# Building a nanobody interface around a phenylalanine

A phenylalanine sits in the middle of a helical patch on the putative phytoene synthase of Babesia ovis, with basic residues to one side and leucines and a glutamate to the other. This patch is the site for a designed nanobody. Every structure and outcome here is computed, and none rests on a binding measurement.

The target, possibly one domain of the protein: MRIIGISSDEQIALGYVTNRSKYLLERLKAVEAMFNENVHRGIHELALTFKTMIYSILSCYKLVFGSVDANLRCHMRKTVFQFLAILKQSIETAPKSQLLPKHLAEIKQEMQEISHSFETFGLSFAPLLQEVFAT

The starting nanobody: QVQLVEYGGGSVQAGGYLRLSCVASGSTSSIYWMGWYRQAPGKERELVASILSSGSTDYADSVKGRFTISRDNAKNTVYLQMNSLKPEDTAVYYCAADRLSLNGDDYWGQGTQVTVSS

This is the structural model for those sequences.
């Protein structure tokens, strides 16, 4: 380990993750803007976009740098928290006629499955779903 | 608003130990992540250890086995037990906290100096 500071590899890795995380958040906002006609379908597309892009970021990082470390997990955790805040807001602001109890159950199950799939990266968020789906 | 205040910094010889604490006050509900960062002069701030409200922990490779993070939810306090300290651990240590936030807001303490002399 270097005595003086962070290596250029670590700086490059942080830059990659930061840029890809910004792109993910822009894509999530674009999907959210399309909710006008079918909120349930929109939330599903939001979840799929989130899952797909997180996997892409983590997989590429692992291929280039060999492992997912605590620094990457911490950075990605902030992105996960922002996604969950977007999801919570989408659920809270949706018209009741567009987001039935059966739709919420399906979304919750989908989120639990995504959280489980993130366990190998240390990014499980299942405990936070309680707040997201609070009624 | 959340305010974070660090305690427990100081000077110690190599091989010694220190225990840092961070007390959160204000609107502390929904804080799901707390952690410690450190910044040595001329270096970028780096994550040292983190803990989720569930109790799950994570550590930087450079401190694994020597540092332990823990949390007392009743006191809104997170601790960093630092054992087997090395001169390389010398830095300003910052407490940080995150919650669910659309814009990624986080909270930071003022920092506490840790100096490890040989």
């Amino acid at each position: 380990m270097r005595i003086i500071g962070i290596s250029s590899d670590e700086q490059i890795a942080l830059g990659y993750v930061t840029n890809r995380s910004k792109y993910l958040l822009e894509r999530l906002k674009a999907v959210e803007a399309m909710f006008n006609e079918n909120v349930h379908r929109g939330i599903h597309e939001l979840a799929l976009t989130f899952k797909t892009m997180i996997y892409s970021i983590l997989s590429c990082y692992k291929l280039v740098f060999g492992s997912v470390d605590a620094n990457l997990r911490c950075h990605m955790r902030k992105t996960v928290f922002q996604f969950l805040a977007i999801l919570k807001q989408s659920i809270e602001t949706a018209p009741k006629s567009q987001l039935l109890p059966k739709h919420l159950a399906e979304i919750k199950q989908e989120m639990q499955e995504i959280s489980h799939s993130f366990e190998t990266f240390g990014l499980s968020f299942a405990p936070l779903l309680q707040e997201v789906f609070a009624t | 608003q959340v305010q974070l205040v660090e305690y427990g910094g100081g000077s110690v010889q190599a091989g010694g130990y220190l225990r840092l604490s961070c007390v959160a006050s204000g609107s502390t509900s929904s804080i799901y992540w707390m952690g410690w960062y450190r910044q040595a002069p001329g270096k970028e701030r780096e994550l040292v250890a983190s803990i989720l409200s569930s109790g799950s922990t994570d550590y930087a490779d450079s401190v694994k086995g020597r540092f332990t993070i823990s949390r007392d939810n009743a006191k809104n306090t997170v601790y960093l037990q630092m054992n087997s300290l090395k001169p390389e651990d010398t830095a300003v240590y910052y407490c940080a906290a995150d919650r669910l936030s659309l814009n990624g807001d986080d909270y930071w303490g003022q920092g506490t100096q840790v100096t490890v002399s040989s």

The phenylalanine is target F81, initially surrounded by binder Y32 and W33 from the CDR1 loop and D98 and L100 from CDR3. Each trial is made from the best design so far and compared with it. Swaps carry forward only where stated.

## The loops around target F81

Trial 1 makes S101N/N103D in CDR3. Binder S101 grazes target F81, Q82 and A85, and N103 grazes Q82. Would you expect these swaps to destabilise the complex?

Result: Yes, the complex is likely much less stable. The model finds no reliable placement for the nanobody, and such light original contacts do not explain why.

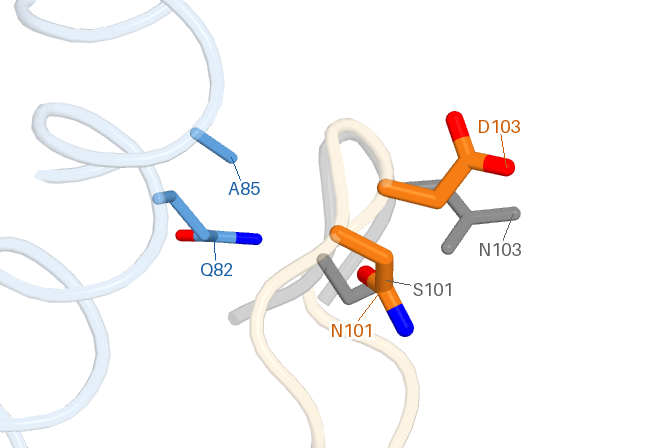
S101N/N103D near target Q82 and A85, with old side chains in gray, new ones in orange and target residues in blue. Each close-up shows one of several predicted models, with close polar atoms joined by dashes; the text counts only contacts that most of the models share.

Trial 2 makes L100K/S101L. Binder L100 rests against target F81, L84 and E131, beside the lightly engaged S101. Does this pair loosen the binder's hold?

Result: Yes, the predicted hold is greatly reduced, with no dependable binding arrangement. Lysine could in principle pair with target E131, but burying its charge beside F81 and L84 may cost too much. S101L may also contribute.

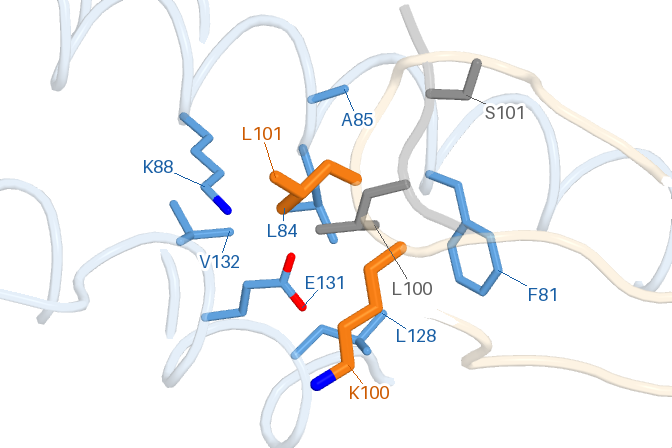
L100K/S101L laid onto the earlier design's pose, near target F81, L84, A85 and E131.

Trial 3 makes Y32D/S50I. Binder Y32 lies against target F81, L128 and E131 and hydrogen-bonds to E131, while S50 in CDR2 just reaches target R77. Is it true that these swaps would impair recognition?

Result: True, predicted recognition is severely impaired, and the binder's position becomes uncertain. Aspartate may be repelled by target E131, though the bulkier isoleucine cannot be ruled out.

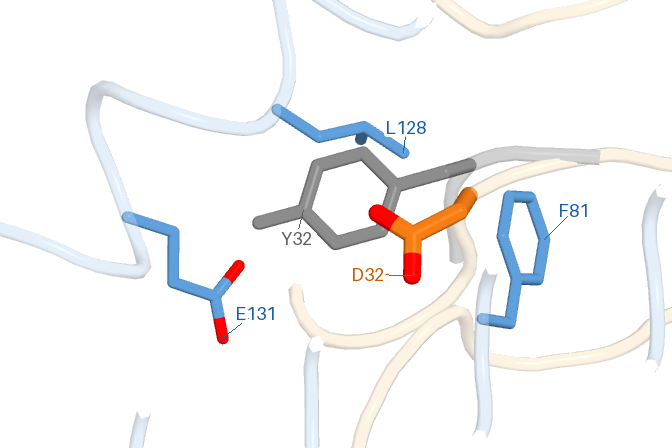
Y32D overlaid on the earlier pose, with target F81, L128 and E131.

## CDR2 and the CDR3 tip

Trial 4 makes S54D/L102Y. Binder S54 in CDR2 has no lasting contact. Binder L102 in CDR3 leans on target A85 and I86, and its backbone hydrogen-bonds to Q82. Would you expect a less stable complex?

Result: No, stability likely stays about the same, and the swaps are not kept. D54 meets target P127, while Y102 lies against target K29, I86 and Q89 without the bond to Q82. Gains and losses may cancel.

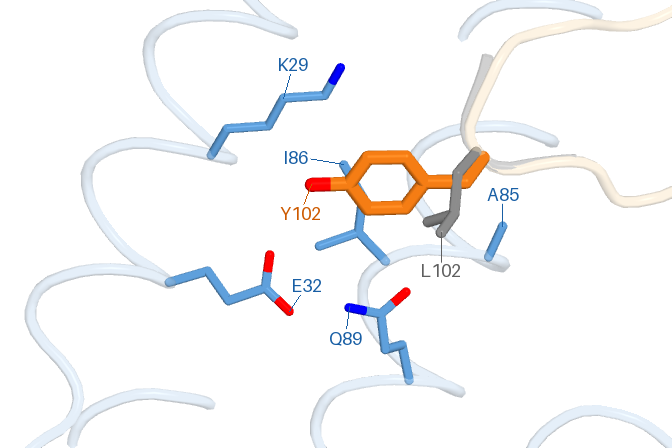
L102Y among target K29, A85, I86 and Q89.

Trial 5 makes S54L/L102F, again replacing the free serine and the leucine on target A85 and I86. Does this weaken the hold?

Result: Yes, the modelled hold is far weaker, and no convincing fit emerges. Both replacements are less polar than those in trial 4, so these edge positions may take new bulk better when it carries a polar group.

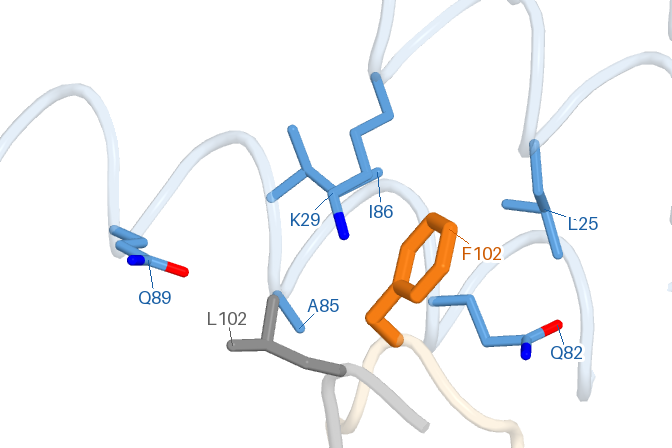
L102F near target K29, Q82, A85, I86 and Q89.

Trial 6 makes R99G/S101T in CDR3. Binder R99 only brushes target F81, and S101 brushes F81, Q82 and A85. Statement: these swaps would impair recognition. True?

Result: Not true; predicted recognition stays about steady, and the best design so far is unchanged. G99 still skims target F81, and T101 skims Q82 and A85. The arginine side chain appears dispensable, and threonine preserves serine's hydroxyl.

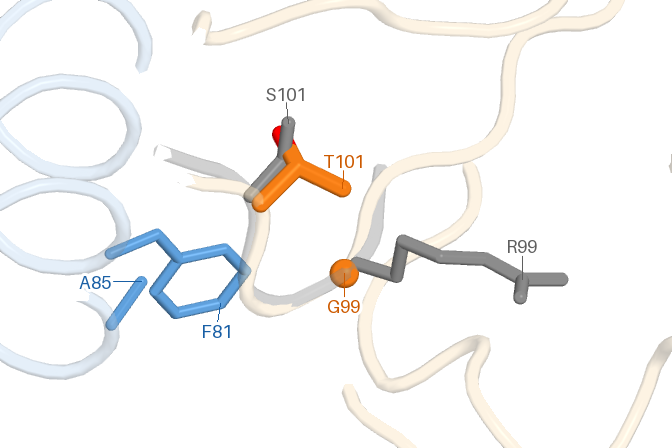
R99G/S101T beside target F81 and A85.

Trial 7 makes S54A/D58W in CDR2. Binder S54 has no regular partner, whereas D58 sits against target A70 and forms a salt bridge with R73. Would you expect this pair to destabilise the complex?

Result: Yes, it is likely strongly destabilised, and the binder cannot be placed with confidence. The probable cause is trading the charge that pairs with target R73 for a bulky ring, although D58W is not tested alone.

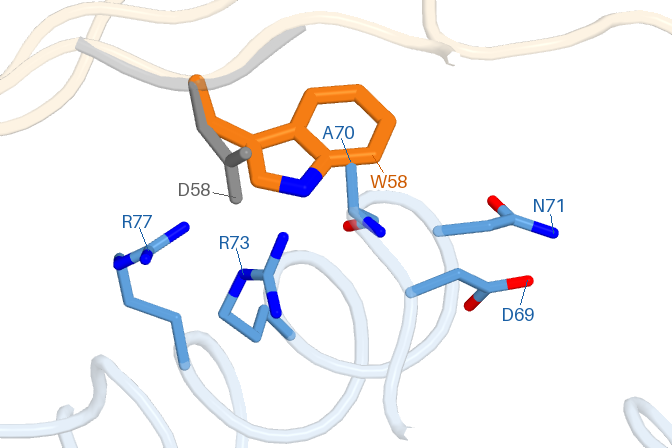
D58W overlaid on the earlier pose, near target A70, R73 and R77.

## The side facing target L84, L128 and E131

Trial 8 makes R99G/L100N. Binder R99 makes glancing contact with target F81, and L100 nestles against F81, L84 and E131. Do these swaps reduce how well the binder holds on?

Result: Yes, the predicted hold drops sharply, leaving no trustworthy arrangement. Since R99G is tolerated in trial 6, L100N is the likelier cause. Like lysine, polar asparagine probably suits this greasy surface poorly.

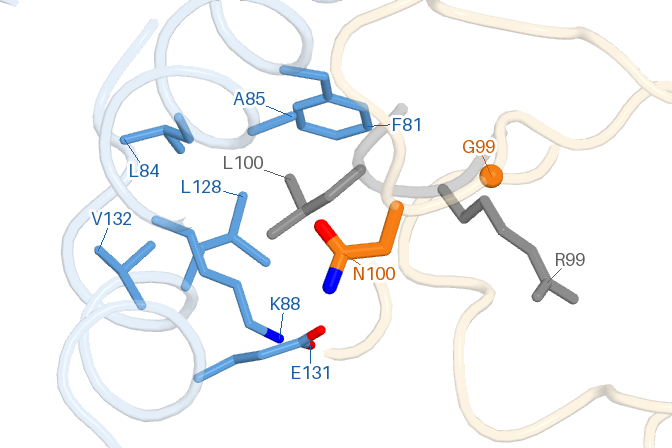
R99G/L100N overlaid on the earlier pose, near target F81, L84 and E131.

Trial 9 makes Y32T/L100I. Binder Y32 covers target F81 and L128 and hydrogen-bonds to E131, while L100 contacts F81, L84 and E131. Is it true that recognition would suffer?

Result: Not true; recognition is predicted to improve, and both swaps carry forward. T32 keeps only target F81, and I100 fits against F81, L84 and A85. Elsewhere, binder D58 stops resting on target A70. The branched, still hydrophobic isoleucine may fit the helix well enough to outweigh the losses, but neither swap can be credited alone.

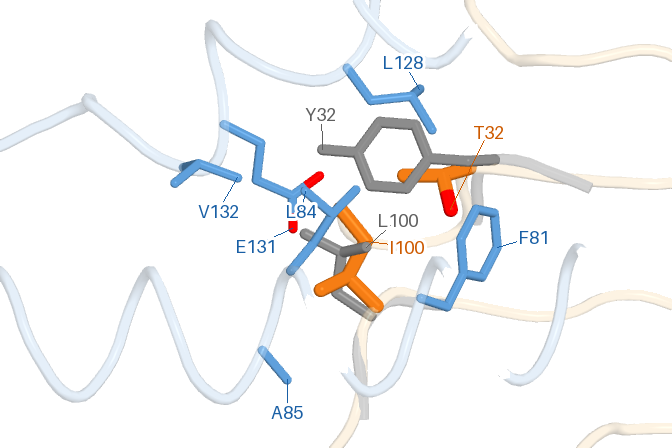
Y32T/L100I with target F81, L84, A85, L128 and E131.

Trial 10 makes S53Q/Y59S in CDR2. Binder S53 just reaches target L128, and Y59 skims target A70 and R73. Would you expect a loss of stability?

Result: No, stability likely remains much the same, and neither swap is kept. Q53 grazes target E131, and S59 retains the tyrosine's faint contacts, suggesting that these side chains bear little load.

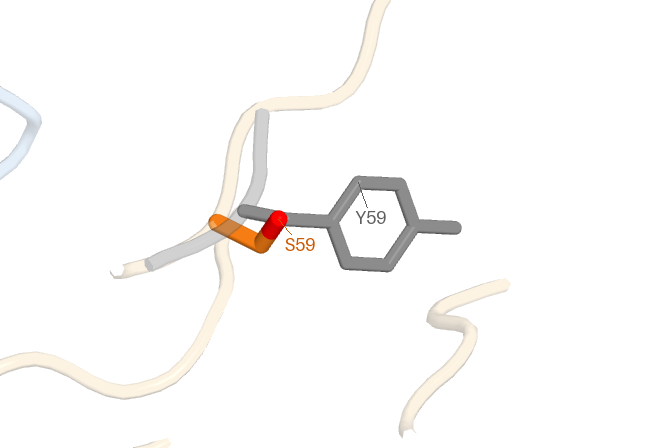
Y59S, with no target residue close enough to be drawn.

Trial 11 makes S53E/L102I. Binder S53 lightly touches target L128, while L102 rests on target A85 and I86 with its backbone bonded to Q82. Does the binder's grip slacken?

Result: Yes, the computed grip is far weaker, with no clear docking position. Glutamate may be repelled by target E131, or isoleucine's branch next to the backbone may disturb CDR3.

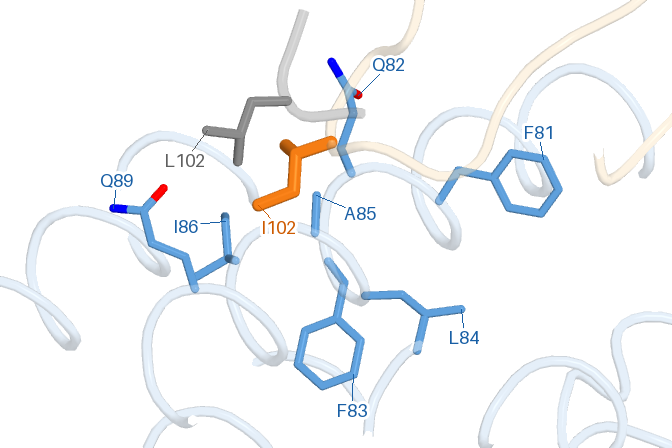
L102I overlaid on the earlier pose, near target Q82, A85 and I86.

Trial 12 makes T32K/S54N. Binder T32 touches target F81, and in the best design so far S54 lies against target P127. Statement: this pair would impair recognition. True?

Result: Not true; predicted recognition improves, and both swaps carry forward. K32 lies along target F81 and L128 and forms a salt bridge with E131, while N54 stays on P127. Lysine plausibly offers a hydrocarbon stem to the nonpolar residues and a positive tip to the glutamate, though N54 may help too.

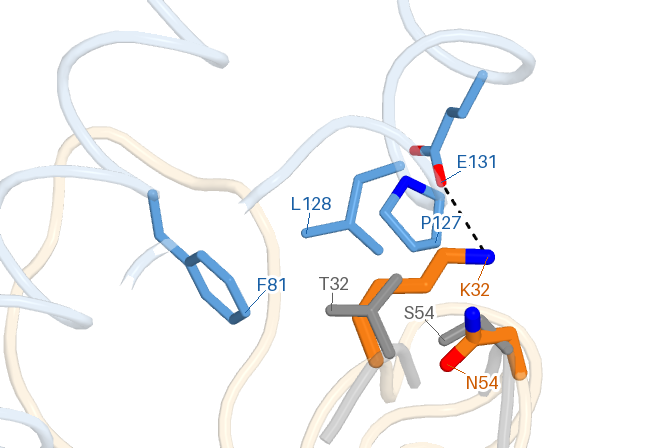
T32K/S54N with target F81, P127, L128 and E131.

## The helix face at target C74, R77 and K78

Trial 13 makes W33D/S56F. Binder W33 spreads over target C74, R77 and F81, while S56 in CDR2 has no consistent contact. Would you expect these swaps to destabilise the complex?

Result: Yes, the complex is likely destabilised. D33 gains a salt bridge with target R77 and keeps F81 but loses C74, and F56 only grazes target R77 and G122. The charge pair apparently does not replace the broad tryptophan ring.

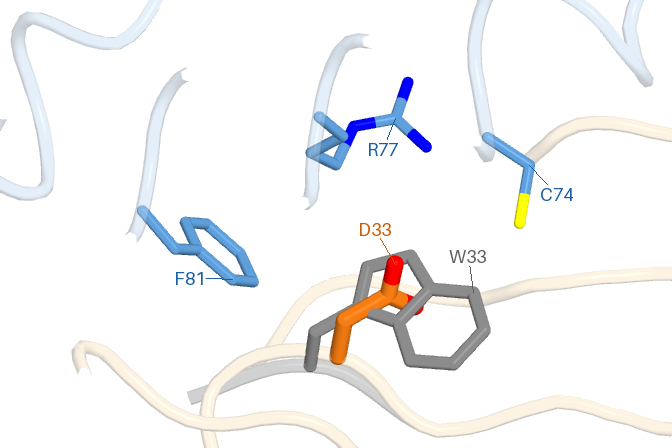
W33D beside target C74, R77 and F81.

Trial 14 makes D98W/N103S. Binder D98 now sits against target R77 and F81 and forms a salt bridge with R77, while N103 brushes target Q82. Does this reduce the hold?

Result: No, the predicted hold becomes firmer, and both swaps carry forward. W98 spans target C74, R77, K78 and F81, and S103 still brushes Q82. Binder L52 gains contact with target F81, and the backbone of binder G104 hydrogen-bonds to target K78. In exchange, binder W33 leaves R77 and L102 loses its bond to Q82. Broad aromatic coverage seems worth more here than the salt bridge, although N103S is not separated from it.

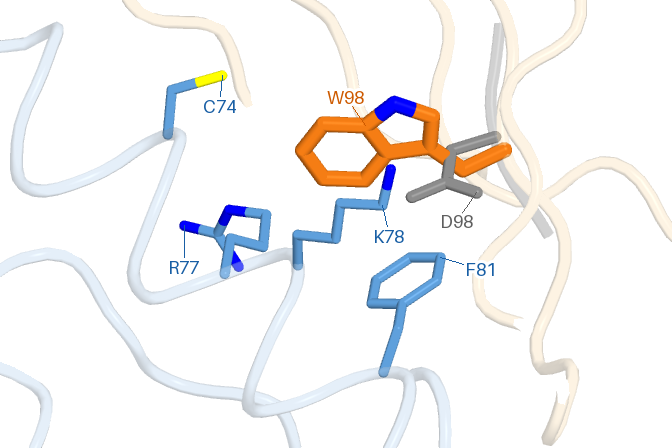
D98W beside target C74, R77, K78 and F81.

Trial 15 repeats W33D/S56F with W98 present. Binder W33 now covers target C74 and F81, and S56 remains free. Is it true that recognition would be impaired in this setting?

Result: True, predicted recognition is greatly impaired. D33 again pairs with target R77 and touches F81, while F56 finds no steady partner. Binder L102 regains its bond to target Q82, but binder W98 loses C74 and R77, and L52 loses F81. This suggests that W33 helps seat its neighbours.

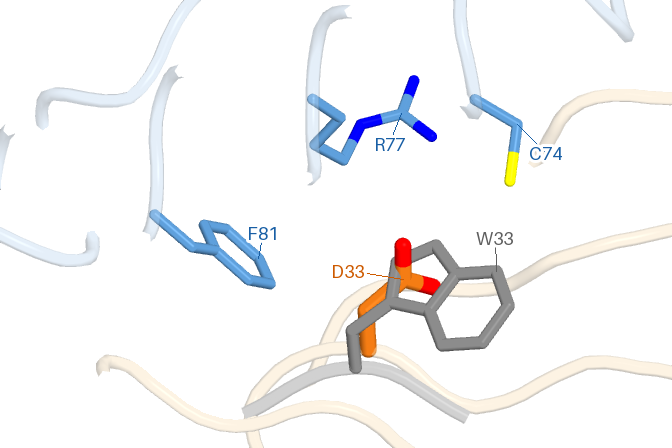
W33D with target C74, R77 and F81.

Trial 16 makes W33D/W98D. Both binder tryptophans contact target C74 and F81, and W98 also covers the positively charged R77 and K78. Would you expect two aspartates to destabilise the complex?

Result: Yes, it is likely far less stable, and no credible placement remains. Despite its positive charges, this face appears to favor large rings over small acids.

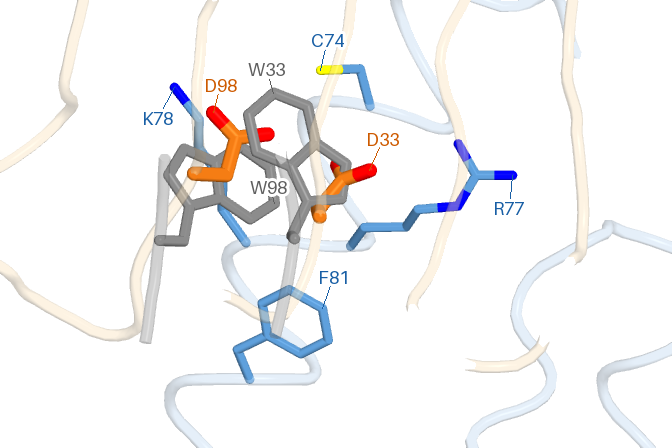
W33D/W98D near target C74, R77, K78 and F81.

Trial 17 makes S56F/W98D, leaving W33 intact. Binder S56 has no lasting contact, and W98 lies across target C74, R77, K78 and F81. Does this pair loosen the hold?

Result: Yes, the expected hold is much weaker, and the binding geometry is uncertain. Losing W98 is a plausible cause, but earlier designs fit with D98, so S56F or the changed surroundings may contribute.

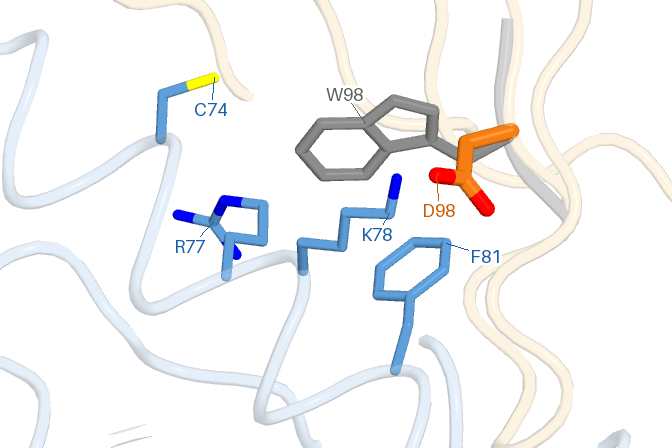
W98D overlaid on the earlier pose, with target C74, R77, K78 and F81.

## The whole interface

The best design overall comes from trial 14 and differs from the start by Y32K/S54N/D98W/L100I/N103S. It is predicted to bind far better than the starting nanobody, with moderate confidence in the modelled interface.

Its sequence: QVQLVEYGGGSVQAGGYLRLSCVASGSTSSIKWMGWYRQAPGKERELVASILSNGSTDYADSVKGRFTISRDNAKNTVYLQMNSLKPEDTAVYYCAAWRISLSGDDYWGQGTQVTVSS

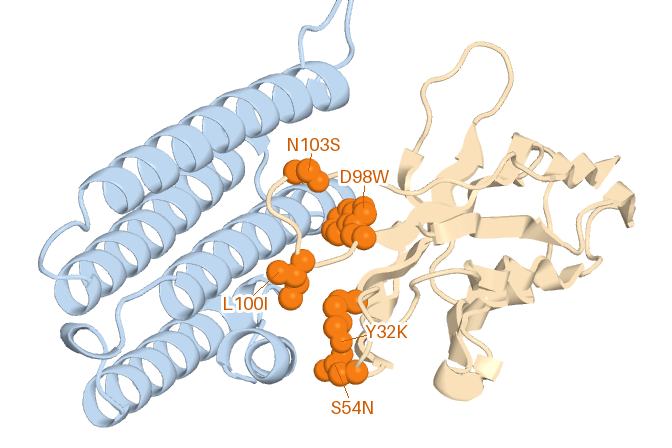
The final complex, with the target in pale blue, the binder in pale orange and side chains that differ from the start as orange spheres.

What does this target want from a binder? The predictions favor enclosing target F81 in nonpolar surface, with tryptophans at binder positions 33 and 98, leucine at 52 and a branched hydrophobic residue at 100. Around that core they favor matched charges: binder K32 with target E131, D58 with R73, and D106 with K78. Binder L47 covers target A70 and C74, a small polar residue at 54 meets P127, and L102 covers A85 and I86.

The predictions disfavor aspartate at binder positions 32, 33 and 98, polar or charged residues at 100, and a bulky ring in place of D58. Even lightly engaged CDR3 positions are not always safe to change. Because the swaps come in pairs, each of these preferences for a single position remains an inference.